Interviewer: What surface of the target does this antibody cover?

Designer: A hydrophobic patch on the helices of a phosphopantetheine-binding protein from Mycobacteriaceae, along with a neighbouring acidic loop. Every structure and binding effect I describe is computed, not measured.

Interviewer: Here are the sequences, each chain numbered sequentially.

The target: MTAADGQPTSMNTVVDDIIGMIQAETECATALTADSGLQDAGMDSARVLSLVFRIEARYDIELDAEDSDDLRTVGDLARLVQRRIQERS

The starting Fv, VH and VL: VH: QVQLVQSGAEVKKPGASVKVSCKASGYISTLLIIHWVRQAPGQGLEWVGWIFINFGAAFYAQKFRGRVTMTRDTSISTAYMELSRLRSDDTAVYYCARTGYRRGRPNSWLDPWGRGTLVTVSS VL: QAVLTQPPSVSGAPGQRVTISCTGSSSNIGAGYAVHWYQQLPGTAPKLLIYENNQRPSGVPDRFSGSKSGTSASLAITGLQAEDEADYYCQSTADSVADVVFGGGTQLTVL

Computed backbone of the complex, before any changes:
């Protein structure tokens, strides 16, 4: 919980958080990066839904935003998360 | 607000496939999840599955696994449901509906609903 | 295979109060998942009536109310009107966040 520290959450921090959440759920042995596809990380559809809710709870944000782009990679998701964190204030 | 517009009625023979579309318009969100729910004549609601449009991730009710495929086109905010190896008891109105949810919680109420697509399977 | 159990039918006179029960199990309602209610008028799509146990969307009159306790939920309708004659469905999530489960539906007749 870092909501009170007042510093911007870095892209690297968001990526690391998402990777940690994925690895905790899938026990994935593959090294994940921002370029990793979510499907390549062992994320089935129920896990994707669960991941979304865990991210929202972790950062106290709503990921529901106007956006028409596909979310294919860890980095795609992290950019959305970082944007929503910045918009929270 | 979101509106869901479904494709028109279909008449199919047993053994064929049908593909129904559901286009979302209005406020289109990153978390656009479209459910498919069917209702046979005089029967209750039966959940078929959902698709998370921007992720392309789909989840199917066990009864339909192996016969249903859900796909999407993110650029036009449209979900598709294809049901194969049709039987007469697949005759139903097929509704699409958007997931409502509360942030940080796994809630899945359905609002709004499309008007439904009648699929008739007759020999 | 989880199913929410509803009475197949209920009835009431205009102005009266009726309730519609929705009984689940420890894997759905009893696990803390919310219950939602839908009204389906003849020949129309279902419409959200109550969400998150007891919340009313805009445009739903306050004579409709919902509650949840233990493994069960209830929809109450007071001041019954002829236009309330419809089918009513409860819905929740089962076993995981991904699985949707409906009740079998309750036909409300206004006598």
């Amino acid at each position: 919980m870092t909501a009170a520290d007042g510093q911007p959450t870095s892209m690297n921090t968001v990526v690391d958080d998402i990777i940690g959440m994925i690895q905790a759920e899938t026990e994935c042995a593959t090294a994940l990066t921002a370029d990793s596809g979510l499907q390549d990380a062992g994320m089935d559809s129920a896990r994707v839904l669960s991941l979304v809710f865990r991210i929202e709870a972790r950062y106290d944000i709503e990921l529901d935003a106007e956006d028409s782009d596909d979310l294919r990679t860890v980095g795609d998701l992290a950019r959305l998360v970082q944007r929503r964190i910045q918009e929270r204030s | 607000q979101v509106q869901l517009v479904q494709s028109g009625a279909e008449v199919k023979k047993p053994g064929a496939s049908v593909k129904v579309s559901c286009k979302a318009s209005g406020y289109i969100s990153t978390l656009l999840i479209i459910h498919w729910v069917r209702q046979a004549p005089g029967q209750g609601l039966e959940w078929v599955g959902w698709i998370f449009i921007n992720f392309g991730a789909a989840f199917y009710a066990q009864k339909f696994r192996g016969r249903v495929t859900m796909t999407r086109d993110t650029s036009i905010s449209t979900a598709y449901m294809e049901l194969s190896r049709l039987r007469s008891d697949d005759t139903a109105v097929y509704y699409c509906a958007r997931t409502g949810y509360r942030r940080g919680r796994p809630n899945s109420w359905l609002d709004p609903w499309g008007r439904g697509t009648l699929v008739t399977v007759s020999s | 295979q989880a199913v929410l159990t509803q009475p197949p039918s209920v009835s009431g006179a205009p102005g009266q109060r009726v309730t519609i029960s929705c009984t689940g199990s420890s894997s759905n309602i009893g696990a803390g998942y919310a219950v939602h209610w839908y009204q389906q008028l003849p020949g129309t799509a279902p419409k959200l009536l109550i969400y998150e146990n007891n919340q009313r969307p805009s445009g739903v009159p306050d004579r409709f109310s919902g509650s949840k306790s233990g493994t069960s939920a209830s929809l109450a309708i007071t001041g019954l009107q002829a236009e309330d004659e419809a089918d009513y469905y409860c819905q929740s999530t089962a076993d995981s966040v991904a699985d949707v489960v409906f009740g079998g539906g309750t036909q409300l007749t206004v006598l």

For the first step, my colleague thinks VH S29G, A58D, Y101A and G104A together weaken binding. Is that true?

Designer: Yes, predicted binding is far weaker, and the variant cannot be placed reliably. Originally, VH Tyr101 rests on target Phe53, while the backbones of VH Ala58 and Gly104 hydrogen-bond to target Ser45 and Glu56. Disturbing these may matter, but no substitution can be singled out.

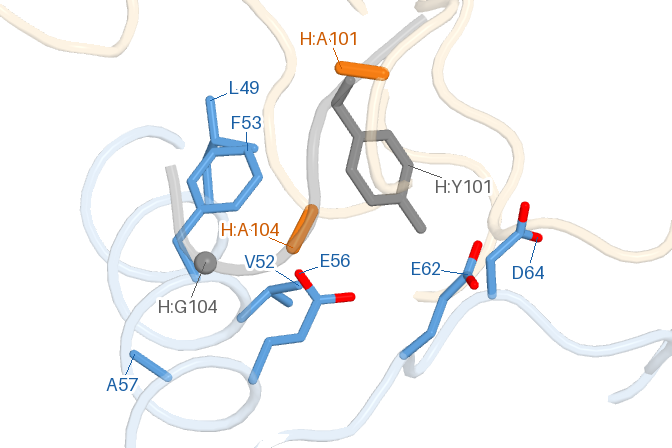
VH G104A and Y101A overlaid on the earlier pose, with old side chains gray, new ones orange and target residues, including Phe53 and Glu56, blue. These views use one predicted model apiece and draw its polar contacts as dashes; some don't hold up in repeat predictions, and the text doesn't count them.

Interviewer: Could you help me understand how VL Q55K affects recognition?

Designer: Predicted recognition is essentially the same. Neither side chain keeps in contact with the target, and the starting design remains the current lead.

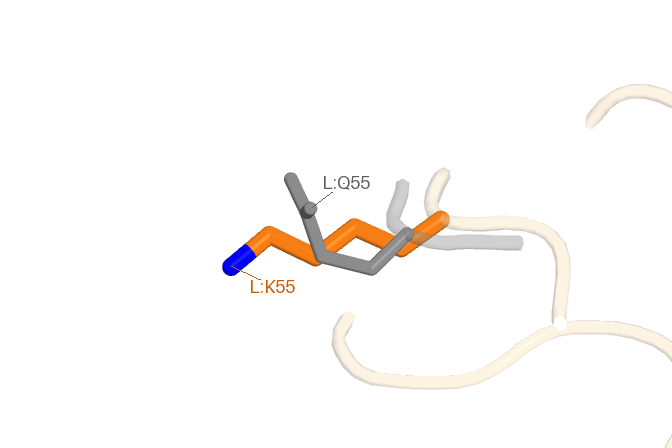
VL Q55K, with no target residue close enough to draw.

Interviewer: Should I prioritize VH T99R with VL I29V and T93P?

Designer: Yes, predicted binding rises, and this becomes the current lead. VH Arg99 grazes target Leu49, where threonine had no lasting contact, and neither VL position engages the target. VH Thr30 also settles against target Ala65 and Asp67, so the group may act indirectly, by adjusting the loops.

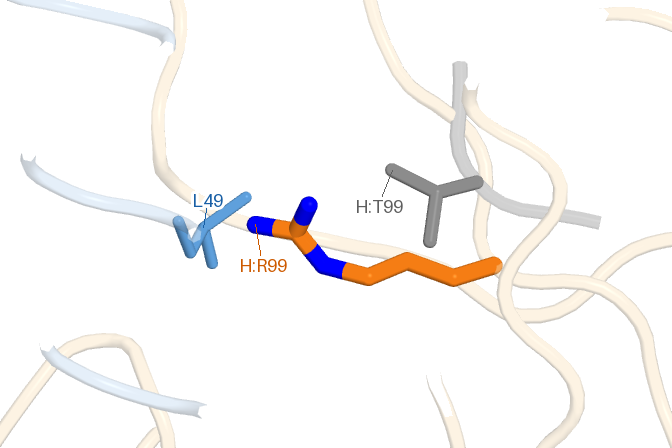
VH T99R beside target Leu49.

Interviewer: What consequence does VH G56I have?

Designer: Modelled binding becomes far weaker. The backbone hydrogen bond to target Gln39 survives, but VH Phe52 loses target Val52, and VH Asn54 loses its bond to target Asp69 and its packing against Leu71. Glycine probably permits a loop shape that branched isoleucine resists.

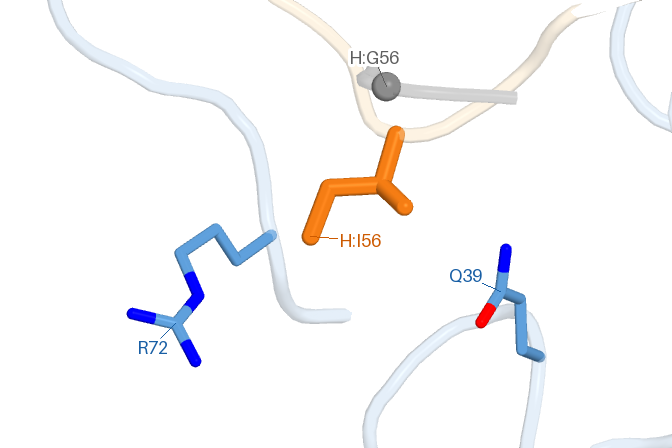
VH G56I with target Gln39 and Arg72.

Interviewer: My colleague expects poorer binding from VH I28D, N54A, F55Y and A58S. Your opinion?

Designer: The prediction is far poorer, with no dependable binding arrangement. In the current lead, VH Phe55 sits among target Leu38, Val48, Val52, Leu71 and Leu77. Burying a hydroxyl there could be costly, as could putting VH Asp28 near the acidic loop, but this step doesn't separate the causes.

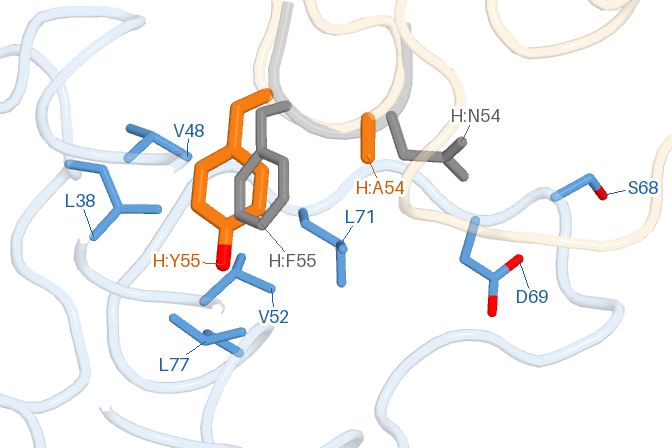
VH F55Y and N54A overlaid on the earlier pose, near target Leu38, Val48 and Leu71.

Interviewer: How does VH Y101L affect recognition?

Designer: It is predicted to suffer. In the current lead, this tyrosine lies against target Glu56 and hydrogen-bonds to it. Leucine only brushes target Leu49 and Phe53, apparently lacking the reach and polar tip this site suits.

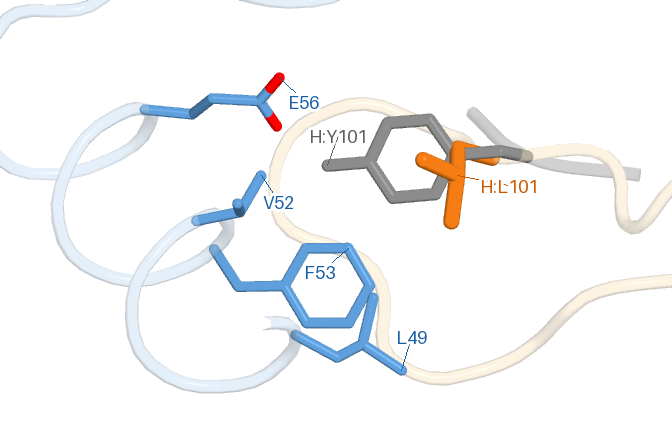
VH Y101L with target Leu49, Phe53 and Glu56.

Interviewer: Is VH N54E worth prioritizing?

Designer: No, expected binding falls sharply. Asparagine hydrogen-bonds to the backbone of target Asp69 and pairs backbone to backbone with Leu71. The glutamate variant has no trustworthy placement; a longer, negative side chain plausibly fits badly against this acidic loop.

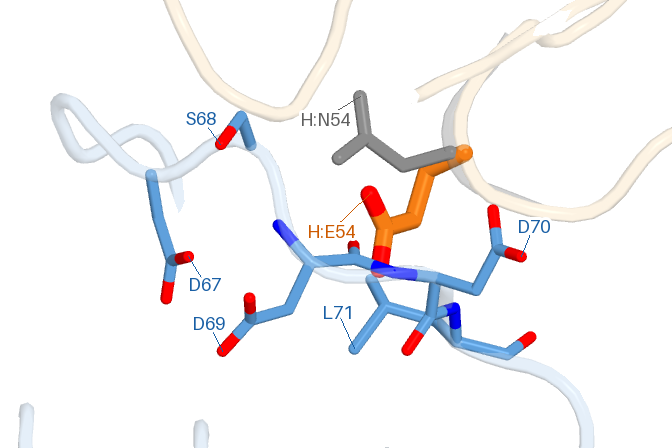
VH N54E overlaid on the earlier pose, beside target Asp69, Asp70 and Leu71.

Interviewer: What does VL P93L do to binding?

Designer: Nothing appreciable is predicted. Neither residue has a lasting target contact, and proline stays.

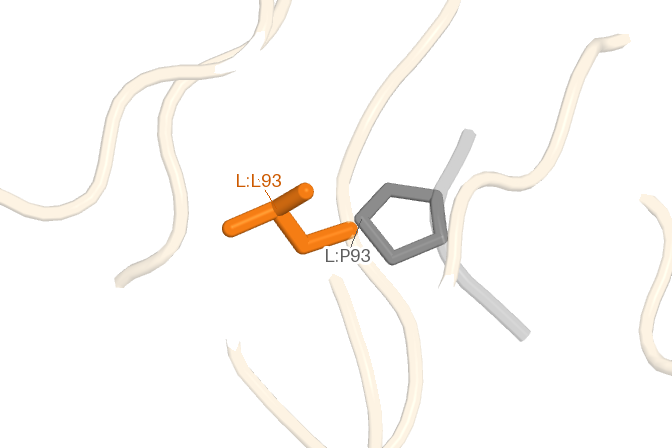
VL P93L, with no target residue near enough to show.

Interviewer: Would VH S29N, T30F and Y101V with VL A98Y bind more poorly, as my colleague suspects?

Designer: Yes, far more poorly in the prediction, which settles on no clear complex. In the current lead, VH Ser29 hydrogen-bonds to target Asp64, VH Thr30 to the backbone of target Leu63 and Ala65, and VH Tyr101 to target Glu56. VL Ala98 touches target Ala46. Lost hydroxyls and added bulk could both contribute.

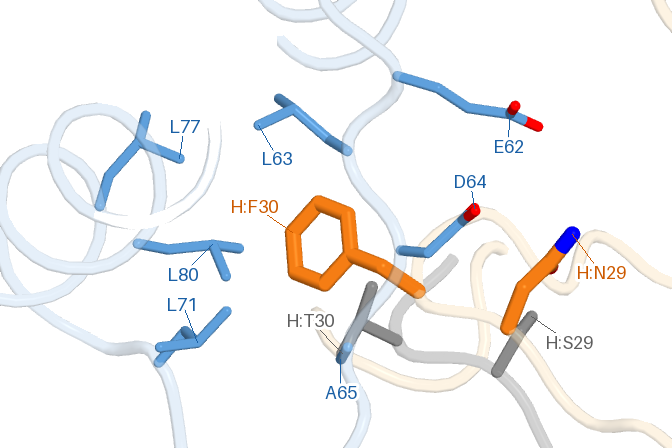
VH T30F and S29N near target Leu63, Asp64 and Ala65.

Interviewer: I wonder how recognition responds to VH N54D, A57Y, Y101R and L110F.

Designer: Computed recognition suffers, despite some attractive contacts. VH Tyr57 bonds to the backbone of target Gln39, VH Arg101 forms a salt bridge with target Glu56, and VH Phe110 stays out of contact. But VH Asp54 lacks the bond to target Asp69, and VH Ser29 and Thr30 lose bonds to target Asp64 and Ala65. Those losses may outweigh the gains.

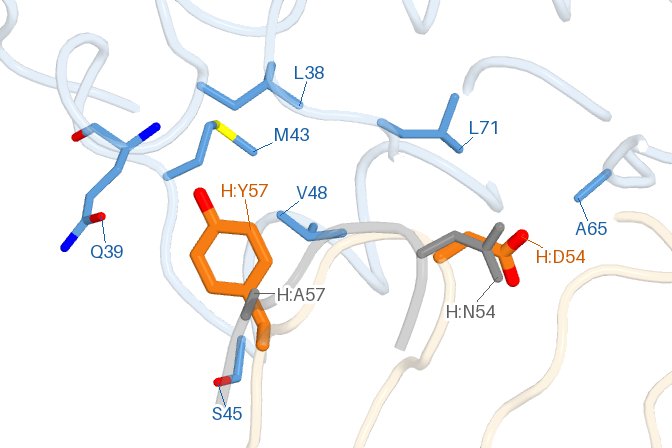
VH N54D and A57Y with target Gln39, Ser45, Val48 and Leu71.

Interviewer: Should VH A57L be high on my list?

Designer: Yes, predicted binding rises, making this the current lead. Alanine touched target Ser45; leucine also reaches Gln39 and Val48, probably filling spare room beside the hydrophobic patch. VH Thr30 and Leu31 gain hydrogen bonds to target Asp64, although VH Phe52 loses target Val52.

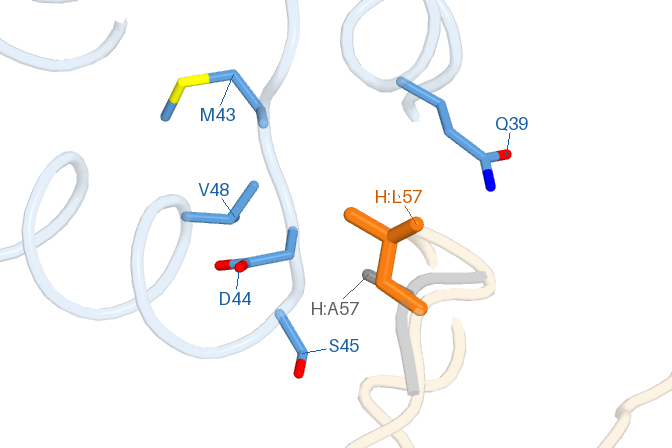
VH A57L with target Gln39, Ser45 and Val48.

Interviewer: What follows from VH F55W?

Designer: Much weaker modelled binding. Tryptophan meets the same hydrophobic residues and adds a bond to the backbone of target Leu71, but VH Thr30 changes partners, losing its bonds to target Asp64. I infer that the larger ring fits only by displacing the neighbouring loop.

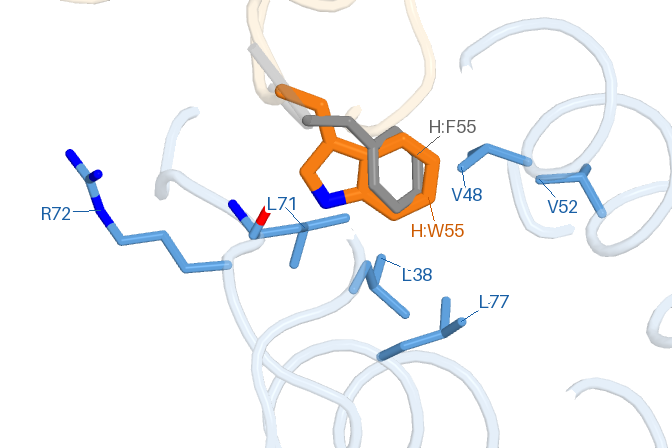
VH F55W among target Leu38, Val48, Val52, Leu71 and Leu77.

Interviewer: My colleague thinks VH L31Y trails the current lead. Do you agree?

Designer: Yes, predicted binding is far weaker. Tyrosine keeps leucine's contacts with target Val52, Leu63 and Asp64 and adds a bond to Glu56. However, VH Thr30 loses a bond to target Asp64, and VH Arg103 its bond to the backbone of target Ile61. The extra bulk seems to unsettle its surroundings.

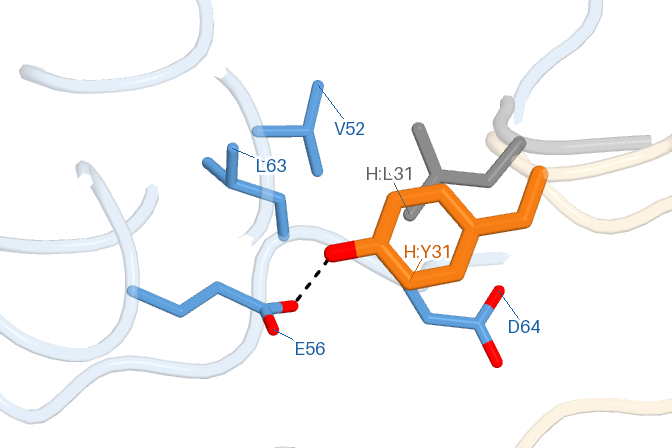
VH L31Y with target Val52, Glu56, Leu63 and Asp64.

Interviewer: Help me understand recognition with VH I53V and N54S plus VL A94Y and V100L.

Designer: It is predicted to improve, and all four enter the current lead. Only VH Ser54 contacts the target steadily, keeping the backbone pairing with Leu71 while giving up asparagine's bonds to Asp67 and Asp69. VH Thr30 trades some contact with target Asp64 and Ala65 for bonds to Asp67 and packing against Leu80. The credit belongs to the group.

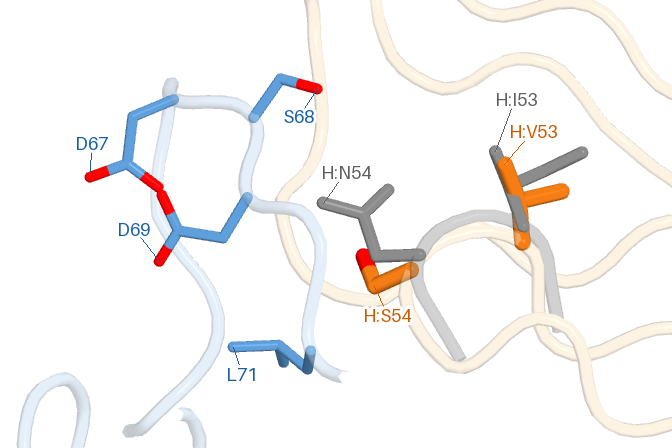
VH N54S and I53V near target Asp67, Asp69 and Leu71.

Interviewer: Would you prioritize VH Y27T, F55A and G104N?

Designer: No, expected binding drops steeply. VH Ala55 only skims target Leu38 and Leu71, VH Thr27 loses the bond to the backbone of target Glu66, and VH Asn104 gains a backbone bond to target Glu56. Emptying the hydrophobic pocket is a likely cause, though it isn't isolated here.

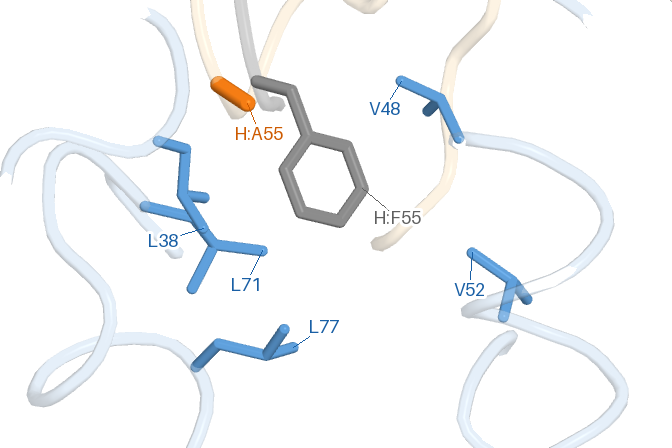
VH F55A among target Leu38, Val48, Val52, Leu71 and Leu77.

Interviewer: What consequence does VH R103K have?

Designer: Predicted binding is about unchanged, so arginine stays. Lysine packs less widely but preserves the salt bridge to target Asp60 and the bond to the Ile61 backbone, suggesting that a long, positive side chain suffices.

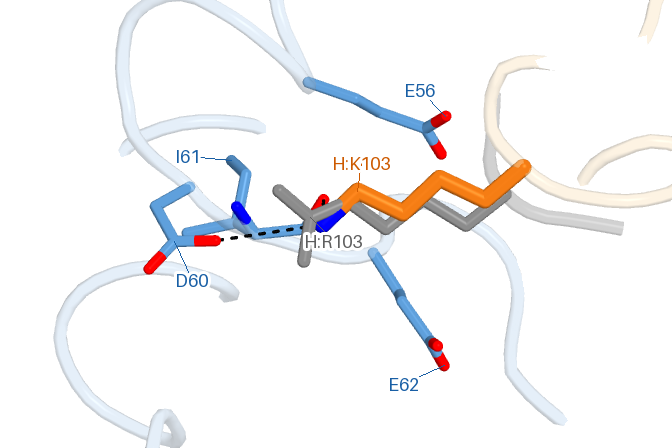
VH R103K with target Glu56, Asp60, Ile61 and Glu62.

Interviewer: Take VH S29F, T30P, L57K and A58K. Is binding poorer, as my colleague supposes?

Designer: Far poorer, by prediction, with no convincing placement. Proline lacks the hydroxyl and backbone NH that VH Thr30 offers the acidic loop, and lysine puts a charge where VH Leu57 meets target Met43 and Val48. Either might hurt, as might the other substitutions.

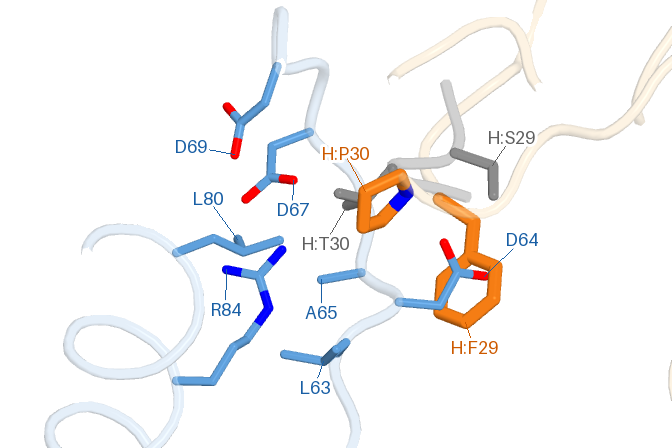
VH T30P and S29F overlaid on the earlier pose, near target Asp64, Ala65 and Asp67.

Interviewer: How does recognition fare with VH Y27F?

Designer: Modelled recognition looks essentially the same, and tyrosine stays. Phenylalanine still lies against target Glu66 but cannot make the hydroxyl's bond to its backbone, so that bond appears dispensable.

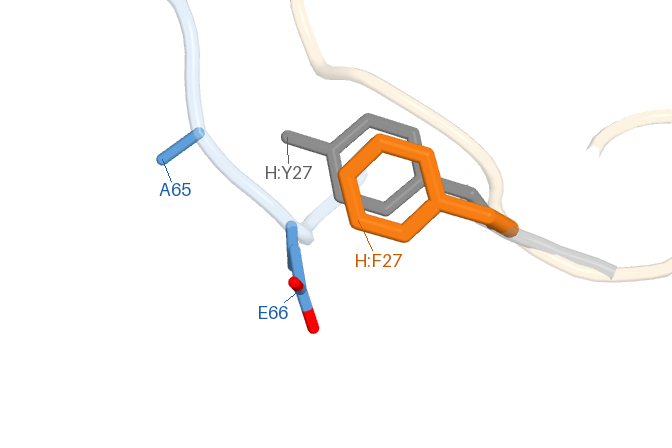
VH Y27F beside target Ala65 and Glu66.

Interviewer: Which design comes out best overall?

Designer: The one carrying VH I53V, N54S, A57L and T99R with VL I29V, T93P, A94Y and V100L. Its predicted binding is far better than the starting design's, and its interface is modelled with confidence.

Its sequence: VH: QVQLVQSGAEVKKPGASVKVSCKASGYISTLLIIHWVRQAPGQGLEWVGWIFVSFGLAFYAQKFRGRVTMTRDTSISTAYMELSRLRSDDTAVYYCARRGYRRGRPNSWLDPWGRGTLVTVSS VL: QAVLTQPPSVSGAPGQRVTISCTGSSSNVGAGYAVHWYQQLPGTAPKLLIYENNQRPSGVPDRFSGSKSGTSASLAITGLQAEDEADYYCQSPYDSVADLVFGGGTQLTVL

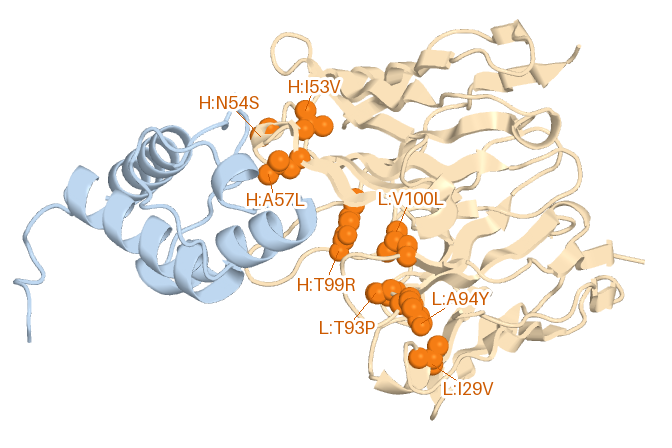
The final complex, with the target pale blue, the binder pale orange and side chains that differ from the start as orange spheres.

Interviewer: So what does this target want from a binder?

Designer: The predictions favor a closely fitted hydrophobic centre. VH Phe55 occupies the pocket formed by target Leu38, Val48, Val52, Leu71 and Leu77, while VH Trp50 and Phe52 cover target Leu49. Leucine at VH 57 extends that packing and is the only substitution that improves predicted binding on its own.

Along the acidic loop, they favor compact residues that allow backbone hydrogen bonds: VH Thr30 and Leu31 against target Asp64 to Asp67, and serine or asparagine at VH 54 against target Leu71, with glycine kept at VH 56. At the edge, they favor VH Tyr101 against target Phe53 and Glu56, arginine or lysine at VH 103 for target Asp60, and either tyrosine or phenylalanine at VH 27.

They argue against larger rings at VH 31 and 55, glutamate at VH 54, isoleucine at VH 56 and leucine at VH 101. An added hydrogen bond is not expected to help if making room for it loosens the hold on the acidic loop.